Arg74 sits where a helix of the target gives way to a loop, a long positively charged side chain with very different neighbors on either side. One helical turn back is the acidic Glu70; between them lie greasy Ile72 and small, polar Ser73; just beyond come Gly75, Val76 and Met77. Across the site, a second helix runs through Ile33, Gln34 and Glu35 into a loop at Ala36 and Pro37, with the acidic Glu38 close behind. A binder here meets charge, grease and exposed backbone within a small area. The target is a DsrE family protein from Sulfoacidibacillus, possibly a single domain of it.

Target sequence: MGNTTNSKGKMGIMIVSKDEQRVKVALSLALHIQEAPEQDGVSHLEVYLFAEATDLIDHASDEIKQMISELISRGVMVGACKNLVDAYHVHEKAIALNLQVSGANATLGRWANEHYVTLSF

The binder is a nanobody, a single antibody domain that usually grips its target with three variable loops, CDR1, CDR2 and CDR3, carried on a conserved framework. Residues are numbered straight along each chain, not by an antibody scheme. In the starting design, the model finds no placement on the target that it trusts.

Starting binder: QVQLVESGGSLVQPGGSLRLSCAASGRTSSTRTMGWFRQAPGKEREFVAAINWGNGYTNYADSAKGRFTLSRDNTKNTVYLQMNSLKPDDTAVYYCAAVARGSGGSPRGFKKYWGQGTQVTVSS

A model of the two together, with the target as the first chain:
Amino acid sequence: MGNTTNSKGKMGIMIVSKDEQRVKVALSLALHIQEAPEQDGVSHLEVYLFAEATDLIDHASDEIKQMISELISRGVMVGACKNLVDAYHVHEKAIALNLQVSGANATLGRWANEHYVTLSF
Amino acid sequence: QVQLVESGGSLVQPGGSLRLSCAASGRTSSTRTMGWFRQAPGKEREFVAAINWGNGYTNYADSAKGRFTLSRDNTKNTVYLQMNSLKPDDTAVYYCAAVARGSGGSPRGFKKYWGQGTQVTVSS
Repeated sequence: MGNTTNSKGKMGIMIVSKDEQRVKVALSLALHIQEAPEQDGVSHLEVYLFAEATDLIDHASDEIKQMISELISRGVMVGACKNLVDAYHVHEKAIALNLQVSGANATLGRWANEHYVTLSF
Repeated sequence: QVQLVESGGSLVQPGGSLRLSCAASGRTSSTRTMGWFRQAPGKEREFVAAINWGNGYTNYADSAKGRFTLSRDNTKNTVYLQMNSLKPDDTAVYYCAAVARGSGGSPRGFKKYWGQGTQVTVSS
């Protein structure tokens, strides 16, 4: 499949709030972007749970957990900060959701160095 | 509108390796994702690995990281799951899955399609 070289951007969506309506908007947007027609899509899409959104790993509604699981099954990286996962005591639940648990510095550094467009929710 | 055929499931000893294949046919030009799920007896179907068809990015379940590798052959609309260092806990029916546009004519009508499954048994 031939696309034009270097034509597509990269997007990182950082979710920092535990407000479920804002989180649903962010996750819905990520799913929509993943389903975009090839001419409108991005080459890389990542989602990262940070700050208070780490609480969602334990306390989110089934709908939010299902949206996270759906993104992951579609090949979207959904990550969470290791130190916060440990601090919230949600490591086993993060594993059960197949989240990529890693340092925030690694994710943010990659986004900066690889020129991701970033949105925060 | 997309048909998926898995192959490669077998009986293997612990520590062994297997390679599963999933070939997609039909209207494959709209495929966005292909990947693998598995279901052990008495358990819910669980995610194993998926590849984004557009950019090749691959995501793995924690249980698969470091042991399984998902790859694709764009010319054959086929994905492969190389499974190494197999453990008895890997015993399951492995299902290929794809996300692709459905037959309804809607510009945004993406659906999940499933293969029939291939049995992997890891036993001494």

The structures and the effects on binding described here all come from a structure prediction model; they are plausible guesses, and nothing has been measured. Every mutation is in the binder, and each mutant is compared with the best design so far, which at first is the starting design.

The first mutant is T33F/R108P/F110T, which puts a large aromatic ring in CDR1 and, in CDR3, swaps an arginine for proline and a phenylalanine for threonine. It is predicted to be deleterious, so the starting design stays. Neither binder has a trusted placement, so there are no contacts to explain the drop.

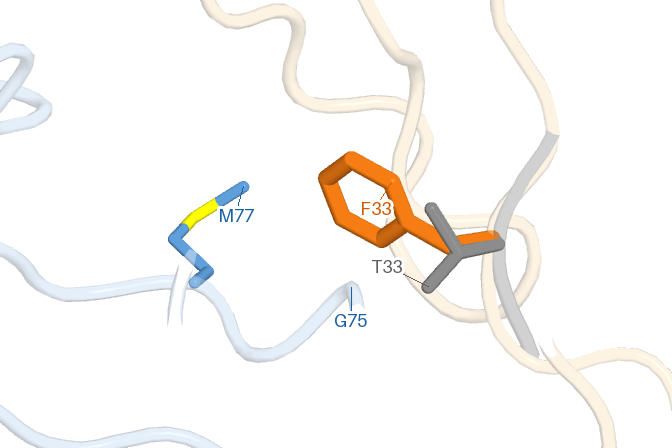
Close-up of T33F, with the old side chain in gray, the new one in orange and the target's Gly75 and Met77 in blue; the old binder is laid onto the new pose. Here and below, any dashes link polar atoms that lie close in one sampled model; the discussion ignores those that don't recur across predictions.

Next comes N55I/Y57L/K112Y, which replaces two polar-edged CDR2 residues with greasy ones and a CDR3 lysine with tyrosine. This mutant also scores below the starting design and is set aside. Again the model settles on no placement before or after, and the reason stays open.

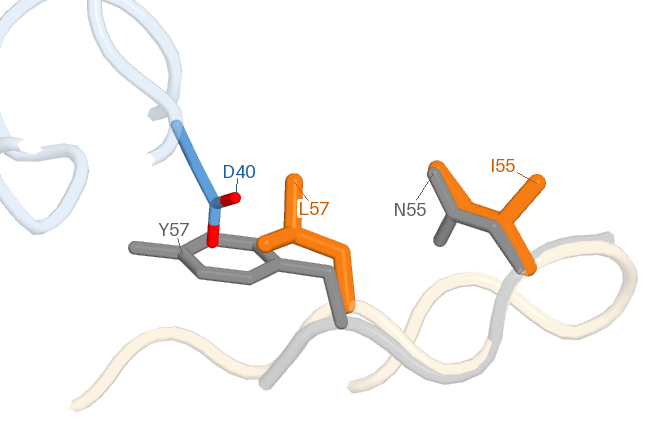
Close-up of N55I and Y57L near the target's Asp40, with the old binder laid onto the new pose.

The mutant W53L/G54R/K112R trades a CDR2 tryptophan for leucine, gives the neighboring glycine a long charged side chain, and turns a CDR3 lysine into arginine. It is predicted to be strongly beneficial and becomes the best design so far. A trusted placement now appears. Arg54 hydrogen-bonds to the backbone of the target's Ala36 and forms a salt bridge with its Glu38. Arg112 forms a salt bridge with the target's Glu70 and a hydrogen bond to Ser73, although it also lies near the like-charged Arg74. Leu53 makes no lasting contact. Two positive side chains meeting two acidic ones probably help, but the three mutations arrive together and share the credit.

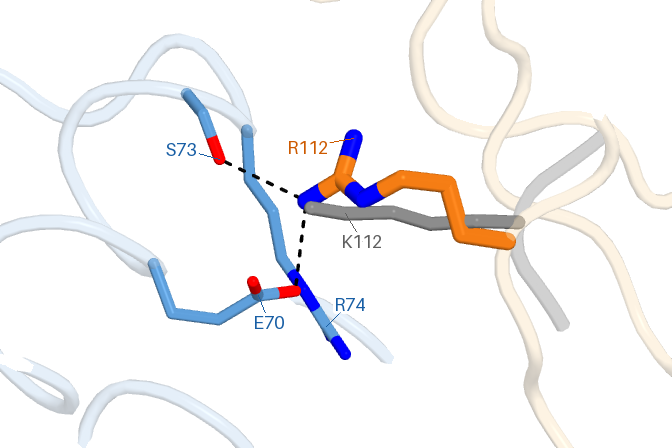
Close-up of K112R beside the target's Glu70, Ser73 and Arg74.

R112K tests that CDR3 position alone, putting lysine back while leaving Leu53 and Arg54 in place. It scores below the best design so far, which is kept. Lys112 still forms the salt bridge with the target's Glu70, but the hydrogen bond to Ser73 is gone. The likely reason is that lysine's single amine has fewer hydrogen-bonding groups than arginine's head. Since this mutant keeps its placement, Arg112 appears to improve the pose rather than create it.

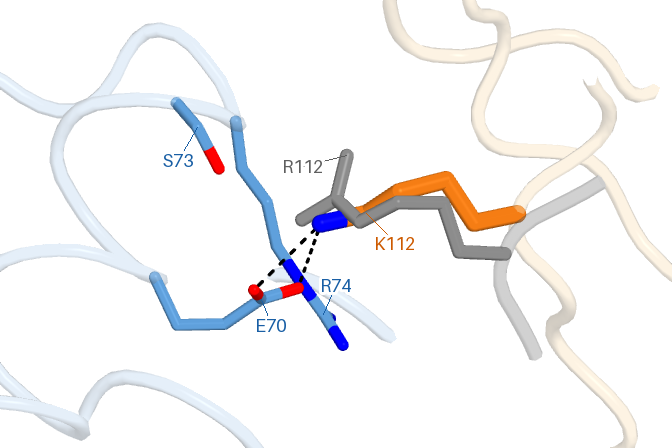
Close-up of R112K beside the target's Glu70, Ser73 and Arg74.

The triple mutant N52D/R54G/R112N adds a negative charge in CDR2 and removes both of the new arginines. It is predicted to destabilize the complex badly, and the best design so far stands. Before the change, Asn52 rests against the target's Gly75, while Arg54 and Arg112 hold Glu38 and Glu70. Afterward the model no longer trusts any placement. Losing both salt bridges at once is a plausible cause, though the share due to N52D cannot be told.

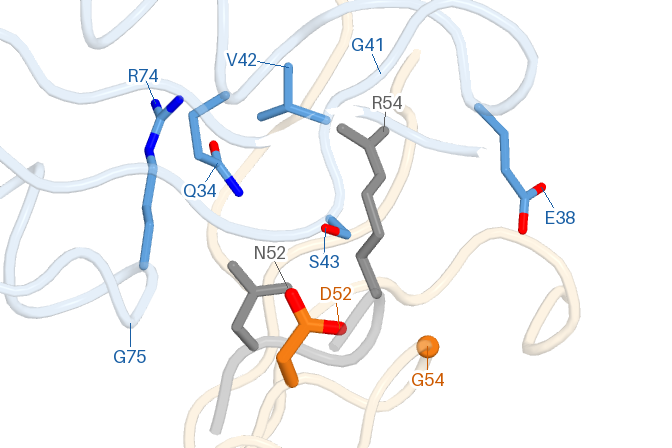
Close-up of N52D and R54G near the target's Gln34, Glu38, Gly41, Val42, Ser43, Arg74 and Gly75.

R32T/Y57A/N59L shortens an arginine in CDR1 and a tyrosine in CDR2, and swaps a CDR2 asparagine for leucine. The result is predicted to be strongly deleterious, and none of it is carried forward. In the best design so far, Arg32 hydrogen-bonds to the backbone of the target's Glu35 and Ala36. Tyr57 lies against Gly75 and Met77 and hydrogen-bonds to Gln100; Asn59 hydrogen-bonds to the backbone of Ile72 and Val76 and also touches Ile72 and Gly75. The trusted placement disappears in the mutant, perhaps because so many polar groups go at once.

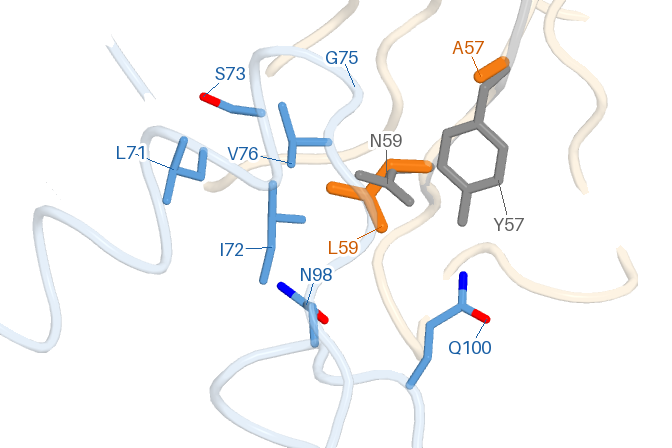
Close-up of Y57A and N59L near the target's Leu71, Ile72, Ser73, Gly75, Val76, Asn98 and Gln100, with the mutant laid onto the earlier design's pose.

In R54S/N59S/R112Y, two CDR2 residues become serine and the CDR3 arginine becomes tyrosine. This mutant scores far below the best design so far and is dropped. It gives up the charged partners of the target's Glu38 and Glu70, and the placement is lost. Serine at 59 is still polar but shorter than asparagine, so it may not reach the backbone of Ile72 and Val76. The three effects cannot be separated.

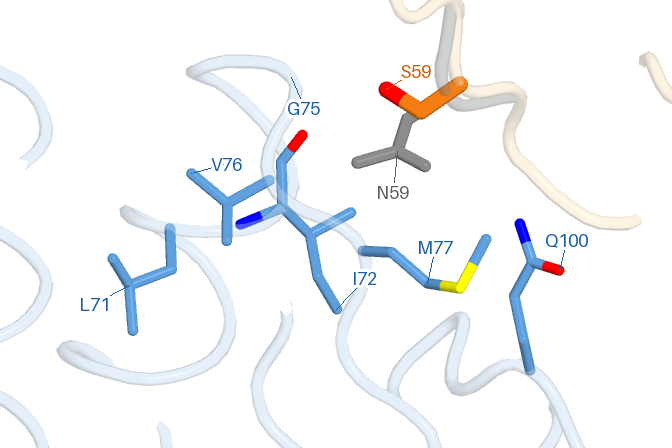
Close-up of N59S near the target's Leu71, Ile72, Gly75, Val76, Met77 and Gln100, with the mutant laid onto the earlier design's pose.

F110R is a single mutation in CDR3, an aromatic ring exchanged for a long positive side chain. It is predicted to be deleterious, so Phe110 remains. The phenylalanine rests against the target's Glu35; the arginine has only a fleeting contact there. Opposite charges might seem a good match, yet no salt bridge is modelled, and the loss of the ring's broad surface probably costs more.

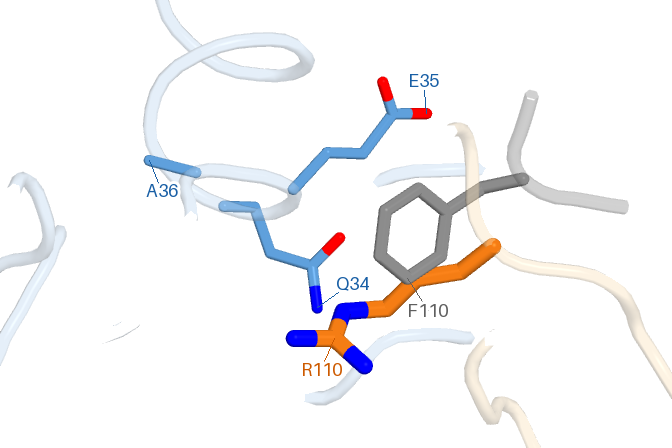
Close-up of F110R near the target's Gln34, Glu35 and Ala36.

The mutant R32F/A50R/V99I touches all three loops: an aromatic ring replaces the CDR1 arginine, a bulky charged residue replaces a small CDR2 alanine, and a CDR3 valine grows slightly. It is predicted to be strongly deleterious and is not kept. Arg32 had held the backbone of the target's Glu35 and Ala36, Ala50 had sat against Ser73, and Val99 had sat against Arg74. No trusted placement survives. Phenylalanine's side chain cannot hydrogen-bond as arginine's does, and arginine at 50 may be too large, but neither effect is isolated.

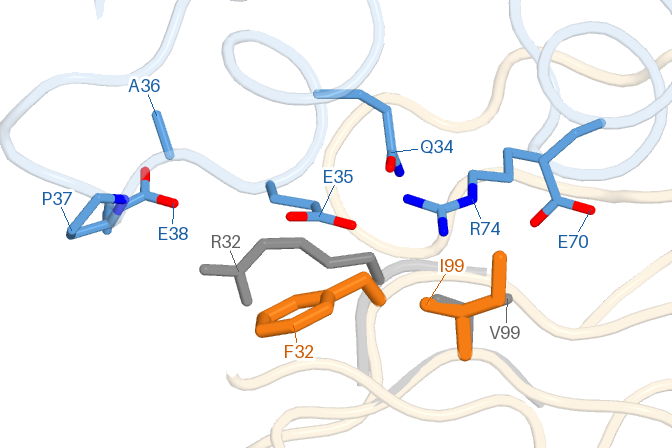
Close-up of R32F and V99I near the target's Gln34, Glu35, Ala36, Pro37, Glu38, Glu70 and Arg74, with the mutant laid onto the earlier design's pose.

F110E returns to the CDR3 phenylalanine, this time with a negative charge. It too scores below the best design so far, which is unchanged. Glu110 still lies against the target's Glu35, while Asn52 loses its touch on Gly75. As with F110R, the ring is gone, and here two negative charges also sit side by side, which is probably unfavorable.

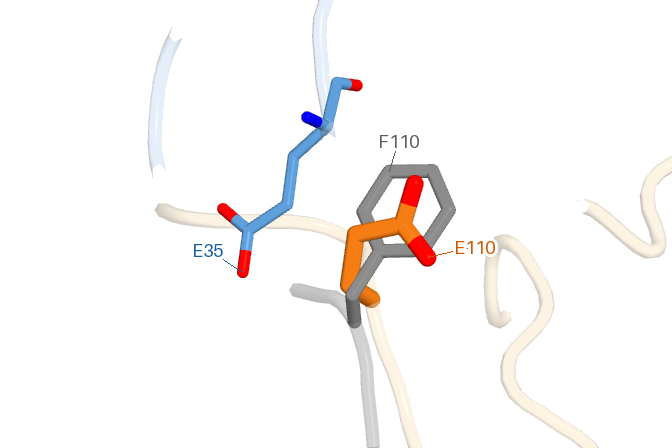
Close-up of F110E beside the target's Glu35.

T33S/R54G/R108Y trims a CDR1 threonine to serine, removes the CDR2 arginine again, and puts tyrosine in place of a CDR3 arginine. It is predicted to be deleterious and is set aside. Ser33 stays against the target's Arg74 but loses a hydrogen bond to its backbone. Gly54 keeps nothing of Arg54's hold on Ala36 and Glu38. Residue 108 makes only glancing contact in either form, first with His32 and Glu35 of the target, then with Glu35 alone. The loss of Arg54's charge is a likely contributor, but the mutations are not separated here.

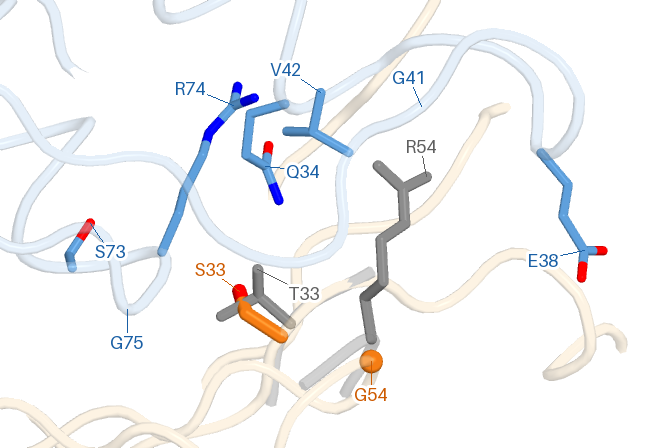
Close-up of T33S and R54G near the target's Gln34, Glu38, Gly41, Val42, Ser73, Arg74 and Gly75.

T33S now stands by itself, with Arg54 and Arg108 intact. It is predicted to be beneficial and becomes the best design so far. This is surprising from residue 33 alone, since the hydrogen bond to the backbone of the target's Arg74 is lost and only the packing remains. The gains are nearby: the binder's Arg32 now lies against Gln34, and Arg54 hydrogen-bonds to the backbone of Ile33. Serine is slightly smaller than threonine, which may give these neighbors room to settle. It also suggests that the harm in the preceding triple mutant came from R54G, R108Y or both.

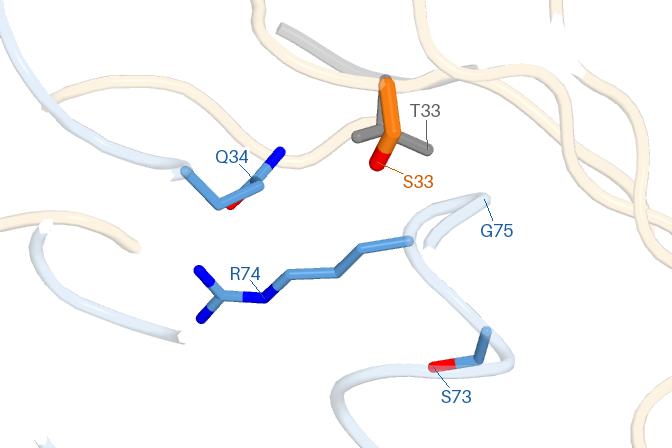
Close-up of T33S near the target's Gln34, Ser73, Arg74 and Gly75.

S33D/N52Y/R112H places an acid in CDR1, a large ring in CDR2 and a histidine in CDR3. It is predicted to destabilize the complex strongly, so Ser33, Asn52 and Arg112 all stay. An acid facing the target's Arg74 looks attractive on paper, yet the model finds no placement it trusts. Histidine is shorter than arginine and often uncharged, so a weaker hold on Glu70 is one possible cause among three.

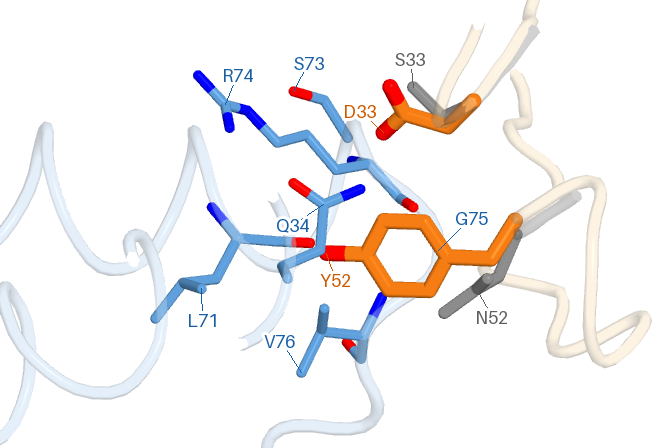
Close-up of S33D and N52Y near the target's Gln34, Leu71, Ser73, Arg74, Gly75 and Val76, with the mutant laid onto the earlier design's pose.

N55R/V99A/R108L enlarges and charges a CDR2 asparagine, shrinks a CDR3 valine, and makes a CDR3 arginine greasy. The mutant scores far below the best design so far and is rejected. Asn55 had hydrogen-bonded to the backbone of the target's Ser43 and rested on His44, Val99 had lain against Arg74, and Arg108 had hydrogen-bonded to His32. All of this goes with the placement. Leucine cannot replace the last of those hydrogen bonds, but the blame cannot be divided.

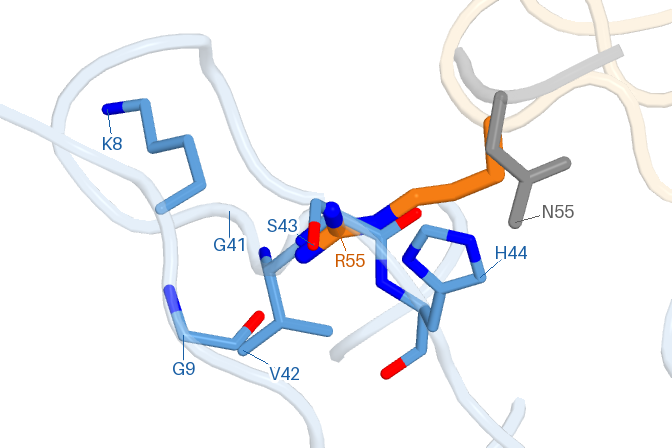
Close-up of N55R near the target's Lys8, Gly9, Gly41, Val42, Ser43 and His44, with the mutant laid onto the earlier design's pose.

G109R puts a long positive side chain on a CDR3 glycine. It is predicted to be neutral, and the best design so far is retained without it. Neither residue makes a lasting contact with the target, which fits the lack of effect.

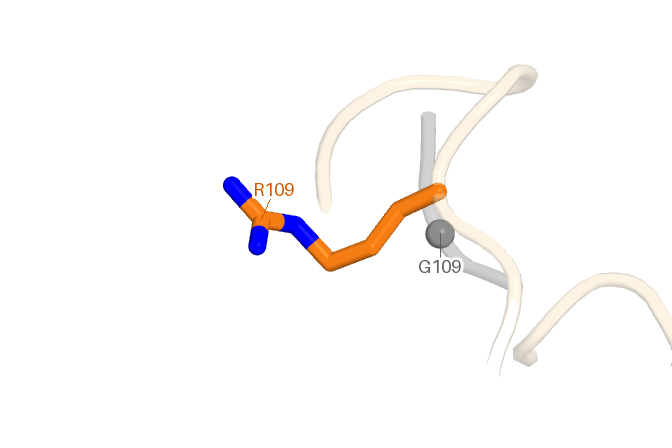
Close-up of G109R, with no target residue near enough to be drawn.

Y57N/T58I/G109R brings that arginine back alongside two CDR2 mutations, tyrosine to asparagine and threonine to isoleucine. It scores above the best design so far and replaces it. Asn57 gives up tyrosine's packing on the target's Gly75 and Met77 but hydrogen-bonds to the backbone of Gly75. Arg54 exchanges its hydrogen bond to the backbone of Ile33 for one to Gln34. Ile58 and Arg109 make no lasting contact. As G109R is neutral alone, the gain probably comes from Y57N, T58I or the pair, with Asn57's new hydrogen bond a reasonable but unproven explanation.

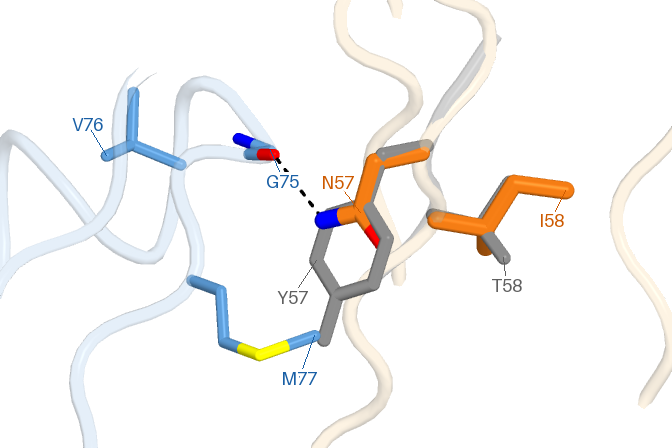
Close-up of Y57N and T58I near the target's Gly75, Val76 and Met77.

This mutant is the best design overall. It is predicted to be far better than the starting design, with a placement the model trusts, and differs from it by T33S, W53L, G54R, Y57N, T58I, G109R and K112R.

Final binder: QVQLVESGGSLVQPGGSLRLSCAASGRTSSTRSMGWFRQAPGKEREFVAAINLRNGNINYADSAKGRFTLSRDNTKNTVYLQMNSLKPDDTAVYYCAAVARGSGGSPRRFKRYWGQGTQVTVSS

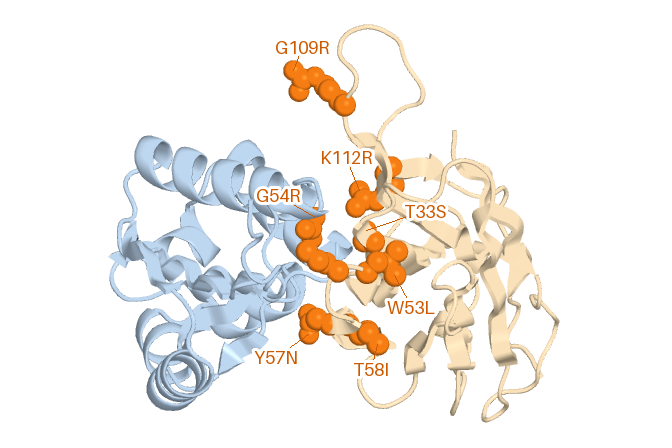
The whole final complex, with the target in pale blue, the binder in pale orange and the side chains that differ from the starting design as orange spheres.

What the predictions favor is a binder that answers this target's acids with arginine and its exposed backbone with polar side chains. At 112, arginine is the clearest choice: it pairs with the target's Glu70 and hydrogen-bonds to Ser73, and lysine alone is predicted to be worse. At 110, an aromatic ring against Glu35 is favored, since arginine and glutamate each score lower as single mutations. At 33, small serine beside Arg74 beats threonine, while phenylalanine and aspartate appear only in mutants that do poorly.

Other positions carry more doubt because their mutations came in groups. Arginine at 32 and 54 reaches the backbone around Gln34 to Ala36, and every mutant that removes either one scores lower. In the final design, Arg54's salt bridge with Glu38 is no longer among the modelled contacts, so its hold on the backbone may matter more. Asparagine at 55, 57 and 59 hydrogen-bonds to the backbone of Ser43, of Gly75, and of Ile72 and Val76, respectively; greasy or shortened replacements at 55 and 59 appear only in losing groups, as does arginine at 55. Small Ala50, Asn52 and Val99 fit closely against Ser73, Gly75 and Arg74, and framework Phe37 and Phe47 cover the Ser73 and Ile72 patch. Position 109 seems free to vary, and the value of Leu53 and Ile58 remains unknown.

The things to avoid, then, are removing the arginines, trading the ring at 110 for a charge, and, more tentatively, crowding the tight spots at 33, 50 and 52.